Researcher: What surface does this antibody Fv cover on its target, an EVE domain-containing protein from Chlorobiales?

The target sequence: MNFFLLKTEPDDYNIDALARDGETLWDGVENALALKHLRAVKKGDKCFIYHTGKEKRIVGLAEAVADASNEKDATCQLKFLEKFATPLSLAEMKNIDVFQAFELLRLPRLSVMPVPAAIVQEILKRVR

The starting design: VH: EVKLVESGGGLVKPGGSLKLSCAASGFPIVLQPTSWVRQTPEKRLEWVATIEPKGSEVYSLDSVKGRFTFFRDNARNTLYLQMSSLRSEDTAMYFCSRRSLLFKKHYWGQGTLVTVSS VL: DVLMTQTPLSLPVGLGDQASISCRSSQSLVTSNGTTYLEWYLQKPGQSPKLLIYKVSNRASGVPDRFSGSGSGTDFTLKISRVEAEDLGVYYCFQRTHNHQTFGGGTKLEIK

Predicted structure:
């Protein structure tokens, strides 16, 4: 089982909308590297939801209910798992050594990325 | 590929009824909001309704409330628009449409023509 | 409801000319979070509308860079820097900041 991080603008679609809907189709990704990462998502993989804009924080968790599509315009069906009581901000992550290699910090325009196991453990420790 | 195909348009007299369909493929209609938009003979575009995921909330144009009913058949992946008490002002090409979540793509069907005339 | 007023109603142009279309809303289109859901669509004859611009100034996927949007609050502009034959049709502004989403009346871009 692997973890990914997915970015969304909260005015467009936020964690509360995902919780209300229960499930959604994550589509519209155009960046080539982001698409490569999205195509790697398999059924049962977990996805952190990250709010961009002024919030800039990891706010919740979703699960892939099927393998991501392997088409040019890749998509992924996600179900809501959890809204974190203590969101983890980008500013906080910048002050923690384990996050320094995290693509979220290194590639600010990347909207889909894998999350290495050590980083997953650190995120979960801080948001629960 | 996302695809939307409308059908069910035709000629109907004022006060009549008509049922439109929007057959969707390339995405489950239960997962994304879908809208009905109409275009009058004068080429004016009017947003008619948005049907939220799971079909529990429908936001519609005030002038159609009480006359137009919106539902989904998830097994057929099809939206329905039941129109009643039709007026000449309802004459239009009816489109269904859908936005992508992230890249602001907006997919449209080709439309189905409704003519309300005596 | 939010009234969307487009000018001009018809815009004849020569190929290669610049075109400019105005859209004014009767209410501000800025959300409490600062987002402006103002869009532009092109409808060619016999086709459904296509999204050109979203959130005032962002080009939709596949839209050439000769299209640009600008404006704020209640006043918005679509510009085409060099009109090509494929750009002819009717342009609509559209707002979805407010729950009752509304289109402008349209501007027909045509060869003079």
């Amino acid at each position: 089982m692997n973890f990914f991080l997915l970015k969304t603008e909260p005015d467009d679609y936020n964690i509360d909308a995902l919780a209300r809907d229960g499930e959604t189709l994550w589509d519209g990704v155009e960046n080539a590297l982001a698409l490569k990462h999205l195509r790697a998502v398999k059924k049962g993989d977990k996805c952190f939801i990250y709010h961009t804009g002024k919030e800039k924080r990891i706010v919740g968790l979703a699960e892939a209910v099927a393998d991501a599509s392997n088409e040019k315009d890749a998509t992924c069906q996600l179900k809501f798992l959890e809204k974190f009581a203590t969101p983890l901000s980008l500013a906080e992550m910048k002050n923690i050594d384990v996050f320094q290699a995290f693509e979220l910090l290194r590639l600010p325009r990347l909207s889909v990325m894998p999350v290495p196991a050590a980083i997953v453990q650190e995120i979960l420790k801080r948001v629960r | 590929e996302v695809k939307l195909v409308e059908s069910g348009g035709g000629l109907v007299k004022p006060g009549g009824s008509l049922k439109l369909s929007c057959a969707a493929s390339g995405f489950p209609i239960v997962l994304q909001p879908t809208s009905w938009v109409r275009q009058t003979p004068e080429k004016r575009l009017e947003w008619v309704a948005t049907i939220e995921p799971k079909g529990s909330e429908v936001y519609s144009l005030d002038s159609v409330k009480g006359r137009f009913t919106f539902f989904r058949d998830n097994a057929r992946n099809t939206l329905y628009l039941q129109m009643s008490s039709l007026r000449s002002e309802d004459t239009a090409m009816y489109f269904c449409s859908r936005r992508s979540l992230l890249f602001k793509k907006h997919y449209w069907g080709q439309g189905t023509l409704v003519t309300v005339s005596s | 409801d939010v009234l969307m007023t487009q000018t001009p109603l018809s815009l004849p142009v020569g190929l290669g000319d610049q075109a400019s279309i105005s859209c004014r809303s009767s209410q501000s289109l800025v959300t409490s979070n600062g987002t402006t859901y103002l869009e532009w669509y092109l409808q060619k004859p016999g086709q459904s509308p296509k999204l050109l611009i979203y959130k005032v100034s962002n080009r939709a996927s596949g839209v050439p860079d000769r299209f640009s949007g600008s404006g704020s609050g209640t006043d918005f502009t679509l510009k085409i820097s060099r009109v090509e034959a494929e750009d002819l049709g009717v342009y609509y502004c559209f707002q979805r900041t407010h729950n009752h989403q509304t289109f402008g009346g349209g501007t027909k871009l045509e060869i003079k």

Modeller: It covers a largely acidic patch, where a strand carrying the target's L25 and W26 is flanked by aspartates and glutamates. Numbering is sequential along each chain. Every structure and binding outcome here is a computer prediction, not a measurement.

Researcher: What does heavy-chain R98N/L102R do? R98 forms a salt bridge with target D27, and L102 lies against W26, D27 and G28.

Modeller: Predicted affinity is far lower. R102 reaches the backbone of target K7, but both positions lose their bonds to D27, a likely anchor.

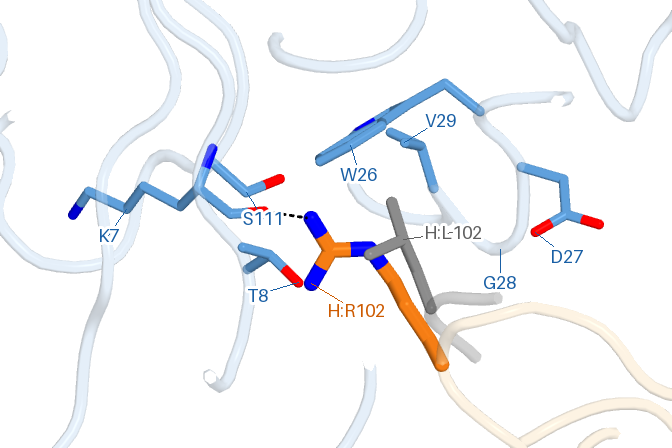
Heavy-chain L102R near target K7 and W26 to V29, with the old side chain gray, the new orange and the target blue. Throughout, dashed lines are the polar contacts of just the one model drawn; the text goes by what most predictions agree on, which may be fewer bonds.

Researcher: And heavy-chain L31I/P53G? L31 nestles among target E23, T24, L25 and Q77, while P53 grazes D21.

Modeller: It comes out far behind in the prediction. I31 keeps the same neighbours, and heavy-chain K54 loses some contact with D21. The contacts hardly explain so large a drop.

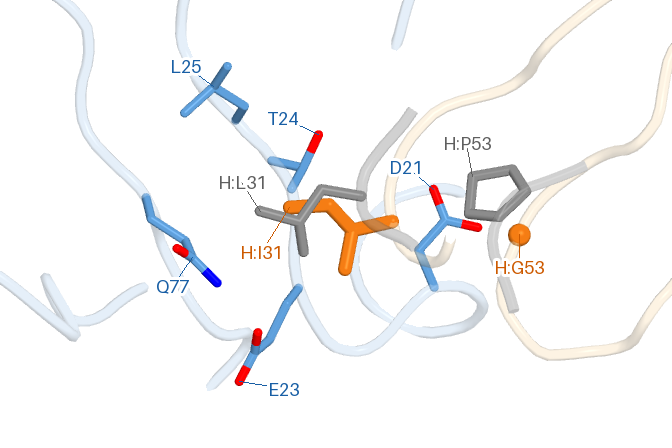
Heavy-chain L31I/P53G with target D21, E23 to L25 and Q77.

Researcher: What about heavy-chain Q32L/K105N? Q32 touches target L25 and hydrogen-bonds to its backbone, and K105 pairs with D73.

Modeller: Predicted affinity increases, making this the best design so far. L32 rests against target L25, while N105 has no steady partner. Matching two leucines may outweigh the lost polar bonds.

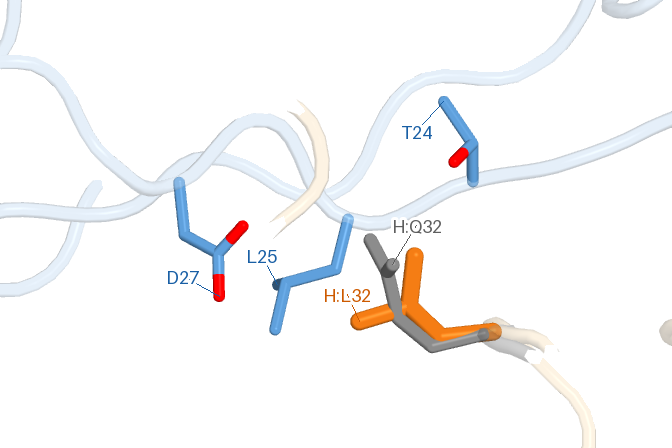
Heavy-chain Q32L beside target T24, L25 and D27.

Researcher: From there, how does heavy-chain L102N/N105K with light-chain N33S fare? L102 touches target D27 to V29, N105 is free, and N33 hydrogen-bonds to D11.

Modeller: This mutant comes out ahead in the prediction and is carried forward. N102 bonds to the target's G28 backbone, S33 keeps the D11 bond, and K105 regains D73 and touches E30. The restored charge pair plausibly contributes.

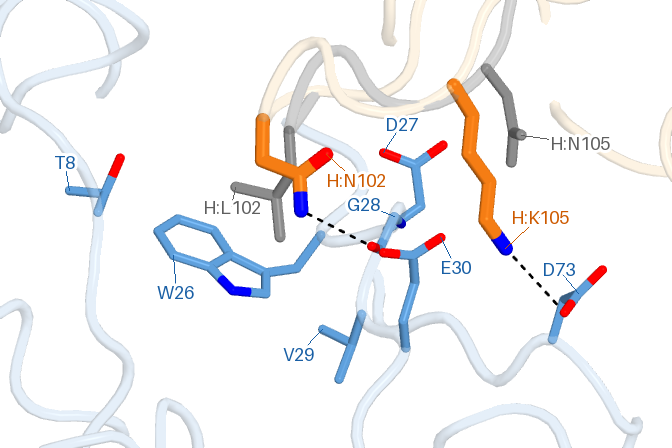
Heavy-chain L102N/N105K near target D27 to E30 and D73.

Researcher: Take heavy-chain N102D/F103L with light-chain T35I. N102 bonds to target G28, F103 touches D12, and T35 hydrogen-bonds to D11.

Modeller: Predicted affinity decreases sharply. L103 still touches D12, but the G28 bond goes, as do the D11 bonds from light-chain positions 33 and 35. D102 also brings negative charge to an acidic surface, probably adding to the cost.

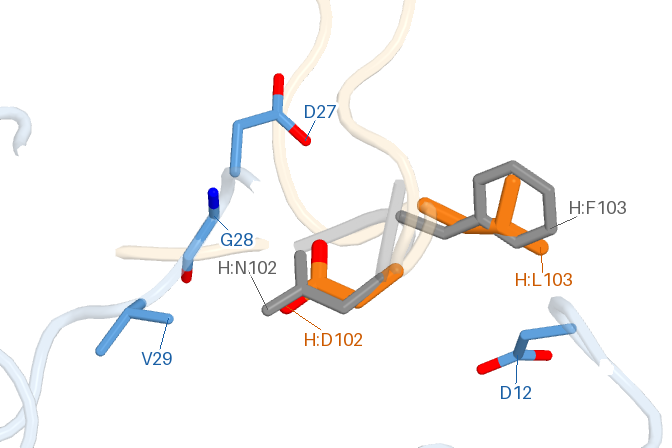
Heavy-chain N102D/F103L near target D12 and D27 to V29.

Researcher: What happens with heavy-chain R98Y/L101V and light-chain K55V? R98 pairs with target D27, L101 leans on Y13 and W26, and K55 pairs with D12.

Modeller: Predicted affinity is much lower, and no reliable binding arrangement emerges. Removing two salt bridges while shortening a hydrophobic side chain may be too much.

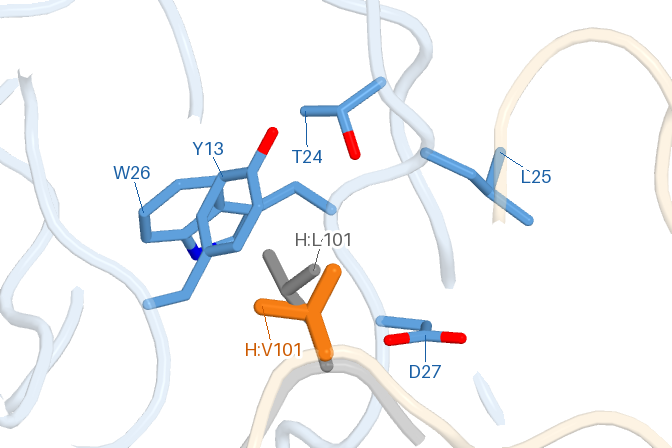
Heavy-chain L101V with target Y13 and T24 to D27.

Researcher: Consider heavy-chain F27P with light-chain K55L. F27 only brushes target L25, and K55 has its D12 salt bridge.

Modeller: The pair is expected to hurt badly. P27 meets target L25 and T75, but leucine cannot pair with D12, and light-chain S33 and Y37 lose nearby bonds. The lysine may steady that whole cluster.

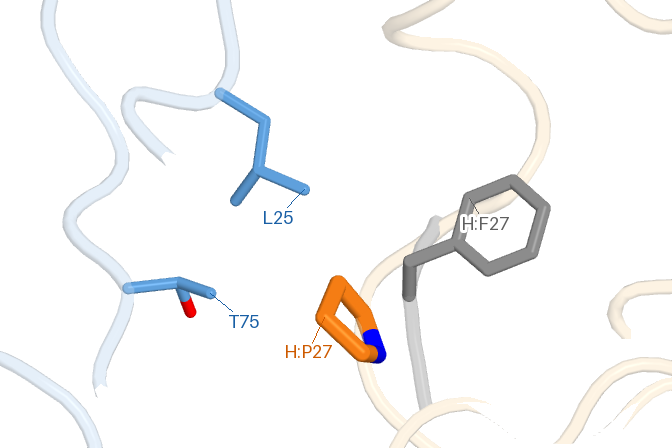
Heavy-chain F27P beside target L25 and T75.

Researcher: How about heavy-chain V30R/F103L? V30 has no lasting contact, and F103 sits against target D12.

Modeller: Predicted affinity is higher, so this becomes the best design so far. R30 forms a salt bridge with target E23, and L103 stays against D12. The added charge pair is the likelier cause, though neither change appears alone.

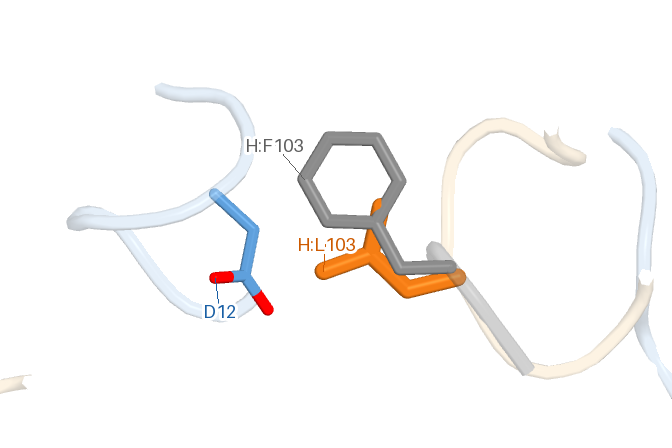
Heavy-chain F103L beside target D12.

Researcher: And heavy-chain L31G with light-chain Y37T? L31 sits among target E23 to L25 and Q77, and Y37 hydrogen-bonds to D12 and the D11 backbone.

Modeller: That falls well behind in the prediction. G31 only skims E23 and T24, and T37 has no steady contact. Both replacements seem too small to reach their partners.

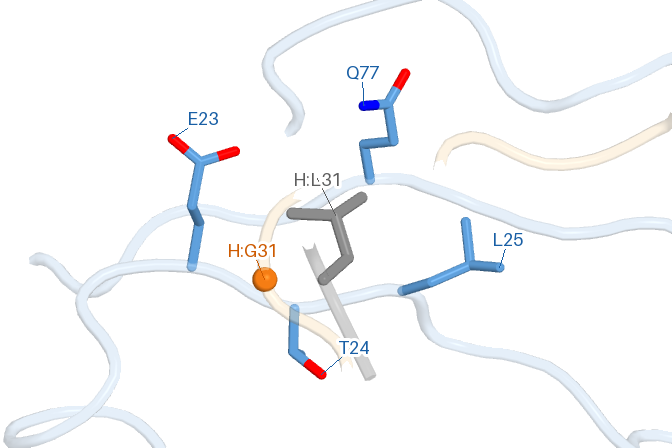
Heavy-chain L31G with target E23 to L25 and Q77.

Researcher: What of heavy-chain K105N with light-chain S33L? K105 pairs with target D73 and touches G28 and E30, while S33 bonds to D11.

Modeller: Predicted affinity decreases. The salt bridge goes, and L33 touches D11 without hydrogen-bonding, although light-chain T31 gains a bond there. K105N also appears in an earlier improvement, so S33L may bear part of the cost.

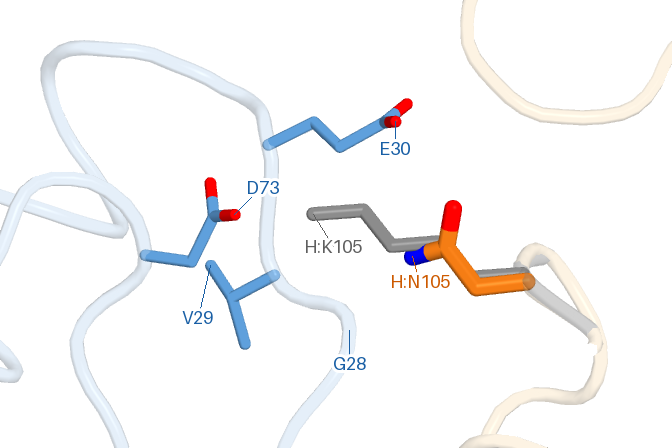
Heavy-chain K105N near target G28 to E30 and D73.

Researcher: How does heavy-chain F27D/L31F compare? F27 grazes target L25, and L31 contacts E23 to L25 and Q77.

Modeller: Predicted affinity is about the same, so the changes are not kept. F31 keeps all those neighbours, suggesting room for a ring. Heavy-chain D27 touches target L25 but lies near the target's own D27, so gains and repulsion could cancel.

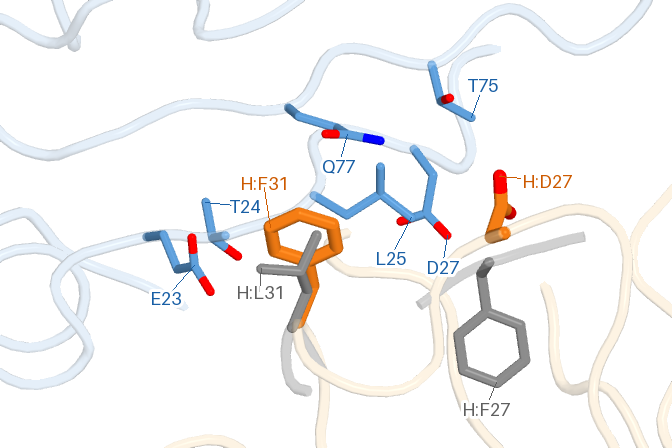
Heavy-chain L31F/F27D with target E23 to L25, D27, T75 and Q77.

Researcher: Suppose we take heavy-chain L101G with light-chain T35R. L101 lies against target Y13 and W26, and T35 bonds to D11.

Modeller: A large drop in affinity is predicted. G101 keeps its backbone bond to target D27 but loses both aromatic contacts, probably a major cost. R35 bonds to the D11 backbone without forming a salt bridge, and light-chain S33 loses its bond.

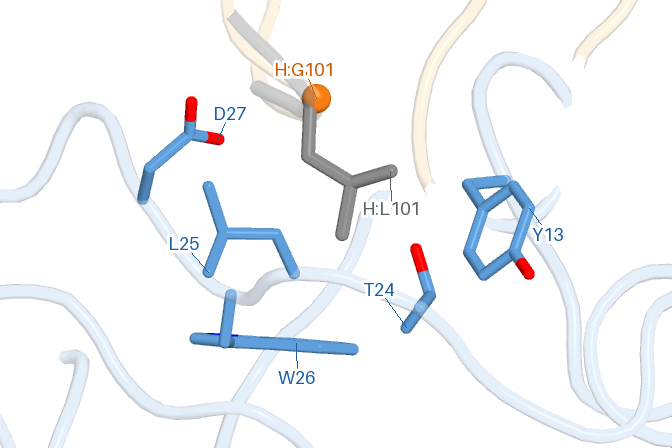
Heavy-chain L101G with target Y13 and T24 to D27.

Researcher: And heavy-chain P53R/K104S? P53 is at the fringe of target D21, and K104 brushes G28 and E30.

Modeller: The prediction is essentially level, and the best design so far stays. R53 pairs with target D21 and touches Y13, while S104 bonds to the G28 backbone. Why these additions bring no gain is unclear.

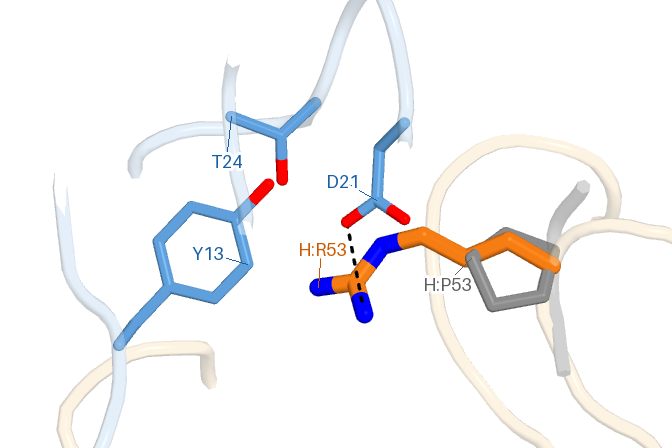
Heavy-chain P53R near target Y13, D21 and T24.

Researcher: What about heavy-chain R30G/N102L with light-chain Y37R? R30 pairs with target E23, N102 bonds to G28, and Y37 to D11 and D12.

Modeller: Predicted affinity is lower. L102 recovers a backbone bond to target D27 and R37 keeps the D11 backbone bond, but the E23, G28 and D12 bonds vanish, which likely outweighs that.

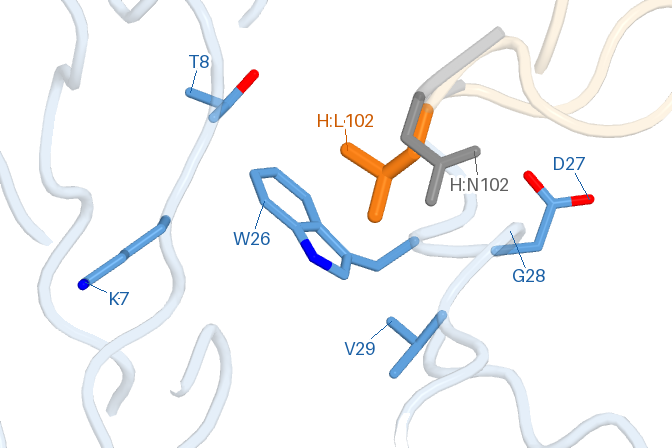
Heavy-chain N102L near target K7 and W26 to V29.

Researcher: How does heavy-chain R98Q/L101N do? R98 pairs with target D27, and L101 covers Y13 and W26.

Modeller: It comes out behind in the prediction. N101 still touches Y13 and bonds to target T24 and the L25 backbone. That apparently cannot replace the W26 contact and the D27 salt bridge.

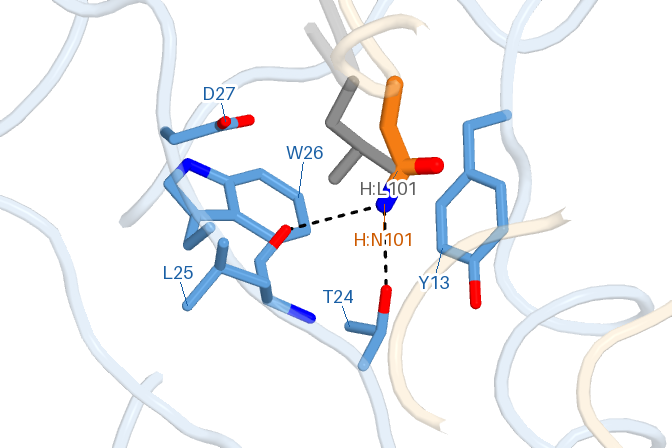
Heavy-chain L101N with target Y13 and T24 to D27.

Researcher: And heavy-chain R30S/N102Y? R30 has the salt bridge with target E23, and N102 the bond to G28.

Modeller: These changes are expected to hurt. Y102 spreads across target W26, G28, V29 and S111 and bonds to K7, W26 and D27, yet S30 loses E23. As with R30G, the missing charge pair may be responsible.

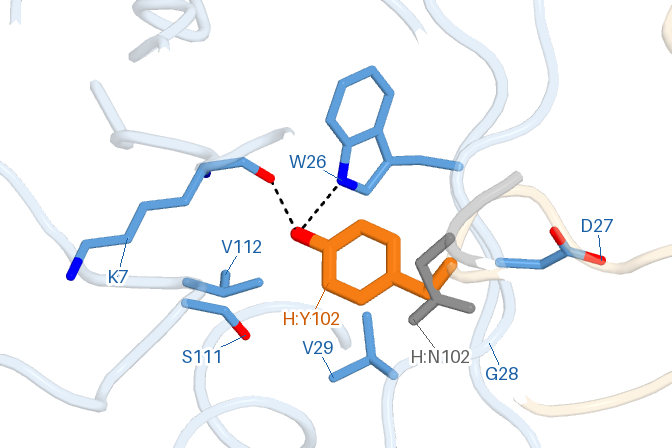
Heavy-chain N102Y among target K7, W26 to V29 and S111.

Researcher: What does heavy-chain K104Y with light-chain Y37F/S61N give? K104 skims target G28 and E30, Y37 bonds to D11 and D12, and S61 to E30.

Modeller: Predicted affinity decreases. Y104 only grazes target E9 and D12, while F37 and N61 touch D11 and E30 without hydrogen bonds. Those acidic residues probably prefer the original hydroxyls.

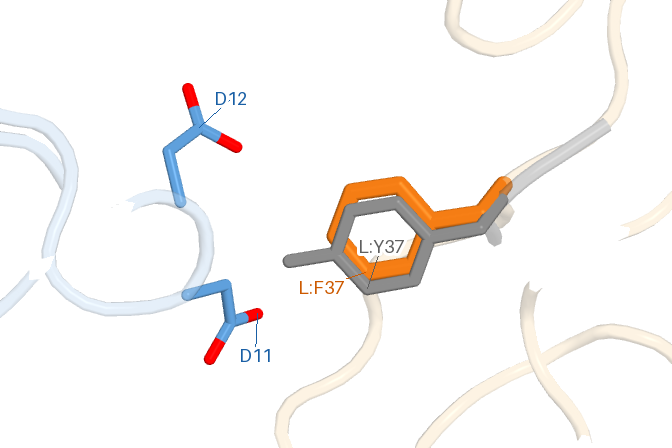
Light-chain Y37F beside target D11 and D12.

Researcher: Which design is best overall?

Modeller: The one carrying heavy-chain V30R/Q32L/L102N/F103L and light-chain N33S, with heavy-chain K105 restored. Its predicted affinity is far higher than at the start, and its interface is modelled with confidence.

Its sequence: VH: EVKLVESGGGLVKPGGSLKLSCAASGFPIRLLPTSWVRQTPEKRLEWVATIEPKGSEVYSLDSVKGRFTFFRDNARNTLYLQMSSLRSEDTAMYFCSRRSLNLKKHYWGQGTLVTVSS VL: DVLMTQTPLSLPVGLGDQASISCRSSQSLVTSSGTTYLEWYLQKPGQSPKLLIYKVSNRASGVPDRFSGSGSGTDFTLKISRVEAEDLGVYYCFQRTHNHQTFGGGTKLEIK

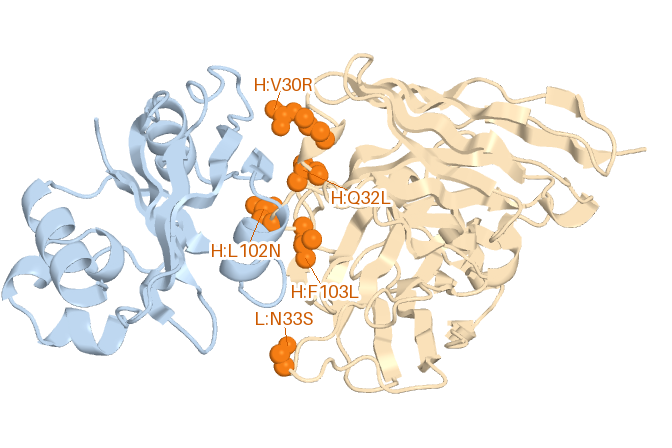
The whole final complex, with the target pale blue, the binder pale orange and side chains differing from the start as orange spheres.

Researcher: So what does this target want from a binder?

Modeller: The predictions favor hydrophobic contact along the strand: heavy-chain L31 and L32 around target L25, and heavy-chain L101 against Y13 and W26. Around that, they favor positive charges: heavy-chain R30, R98 and K105 facing target E23, D27 and D73, and light-chain K55 facing D12. Hydrogen bonds complete the interface, from light-chain S33, T35 and Y37 to target D11 and D12, light-chain S61 to E30, and heavy-chain N102 to G28.

They disfavor shrinking heavy-chain L31 or L101, neutralizing heavy-chain R30 or R98 or light-chain K55, and removing those light-chain hydroxyls. Extra contacts alone do not ensure a predicted gain. Because every mutant combines changes, each single-position preference remains an inference.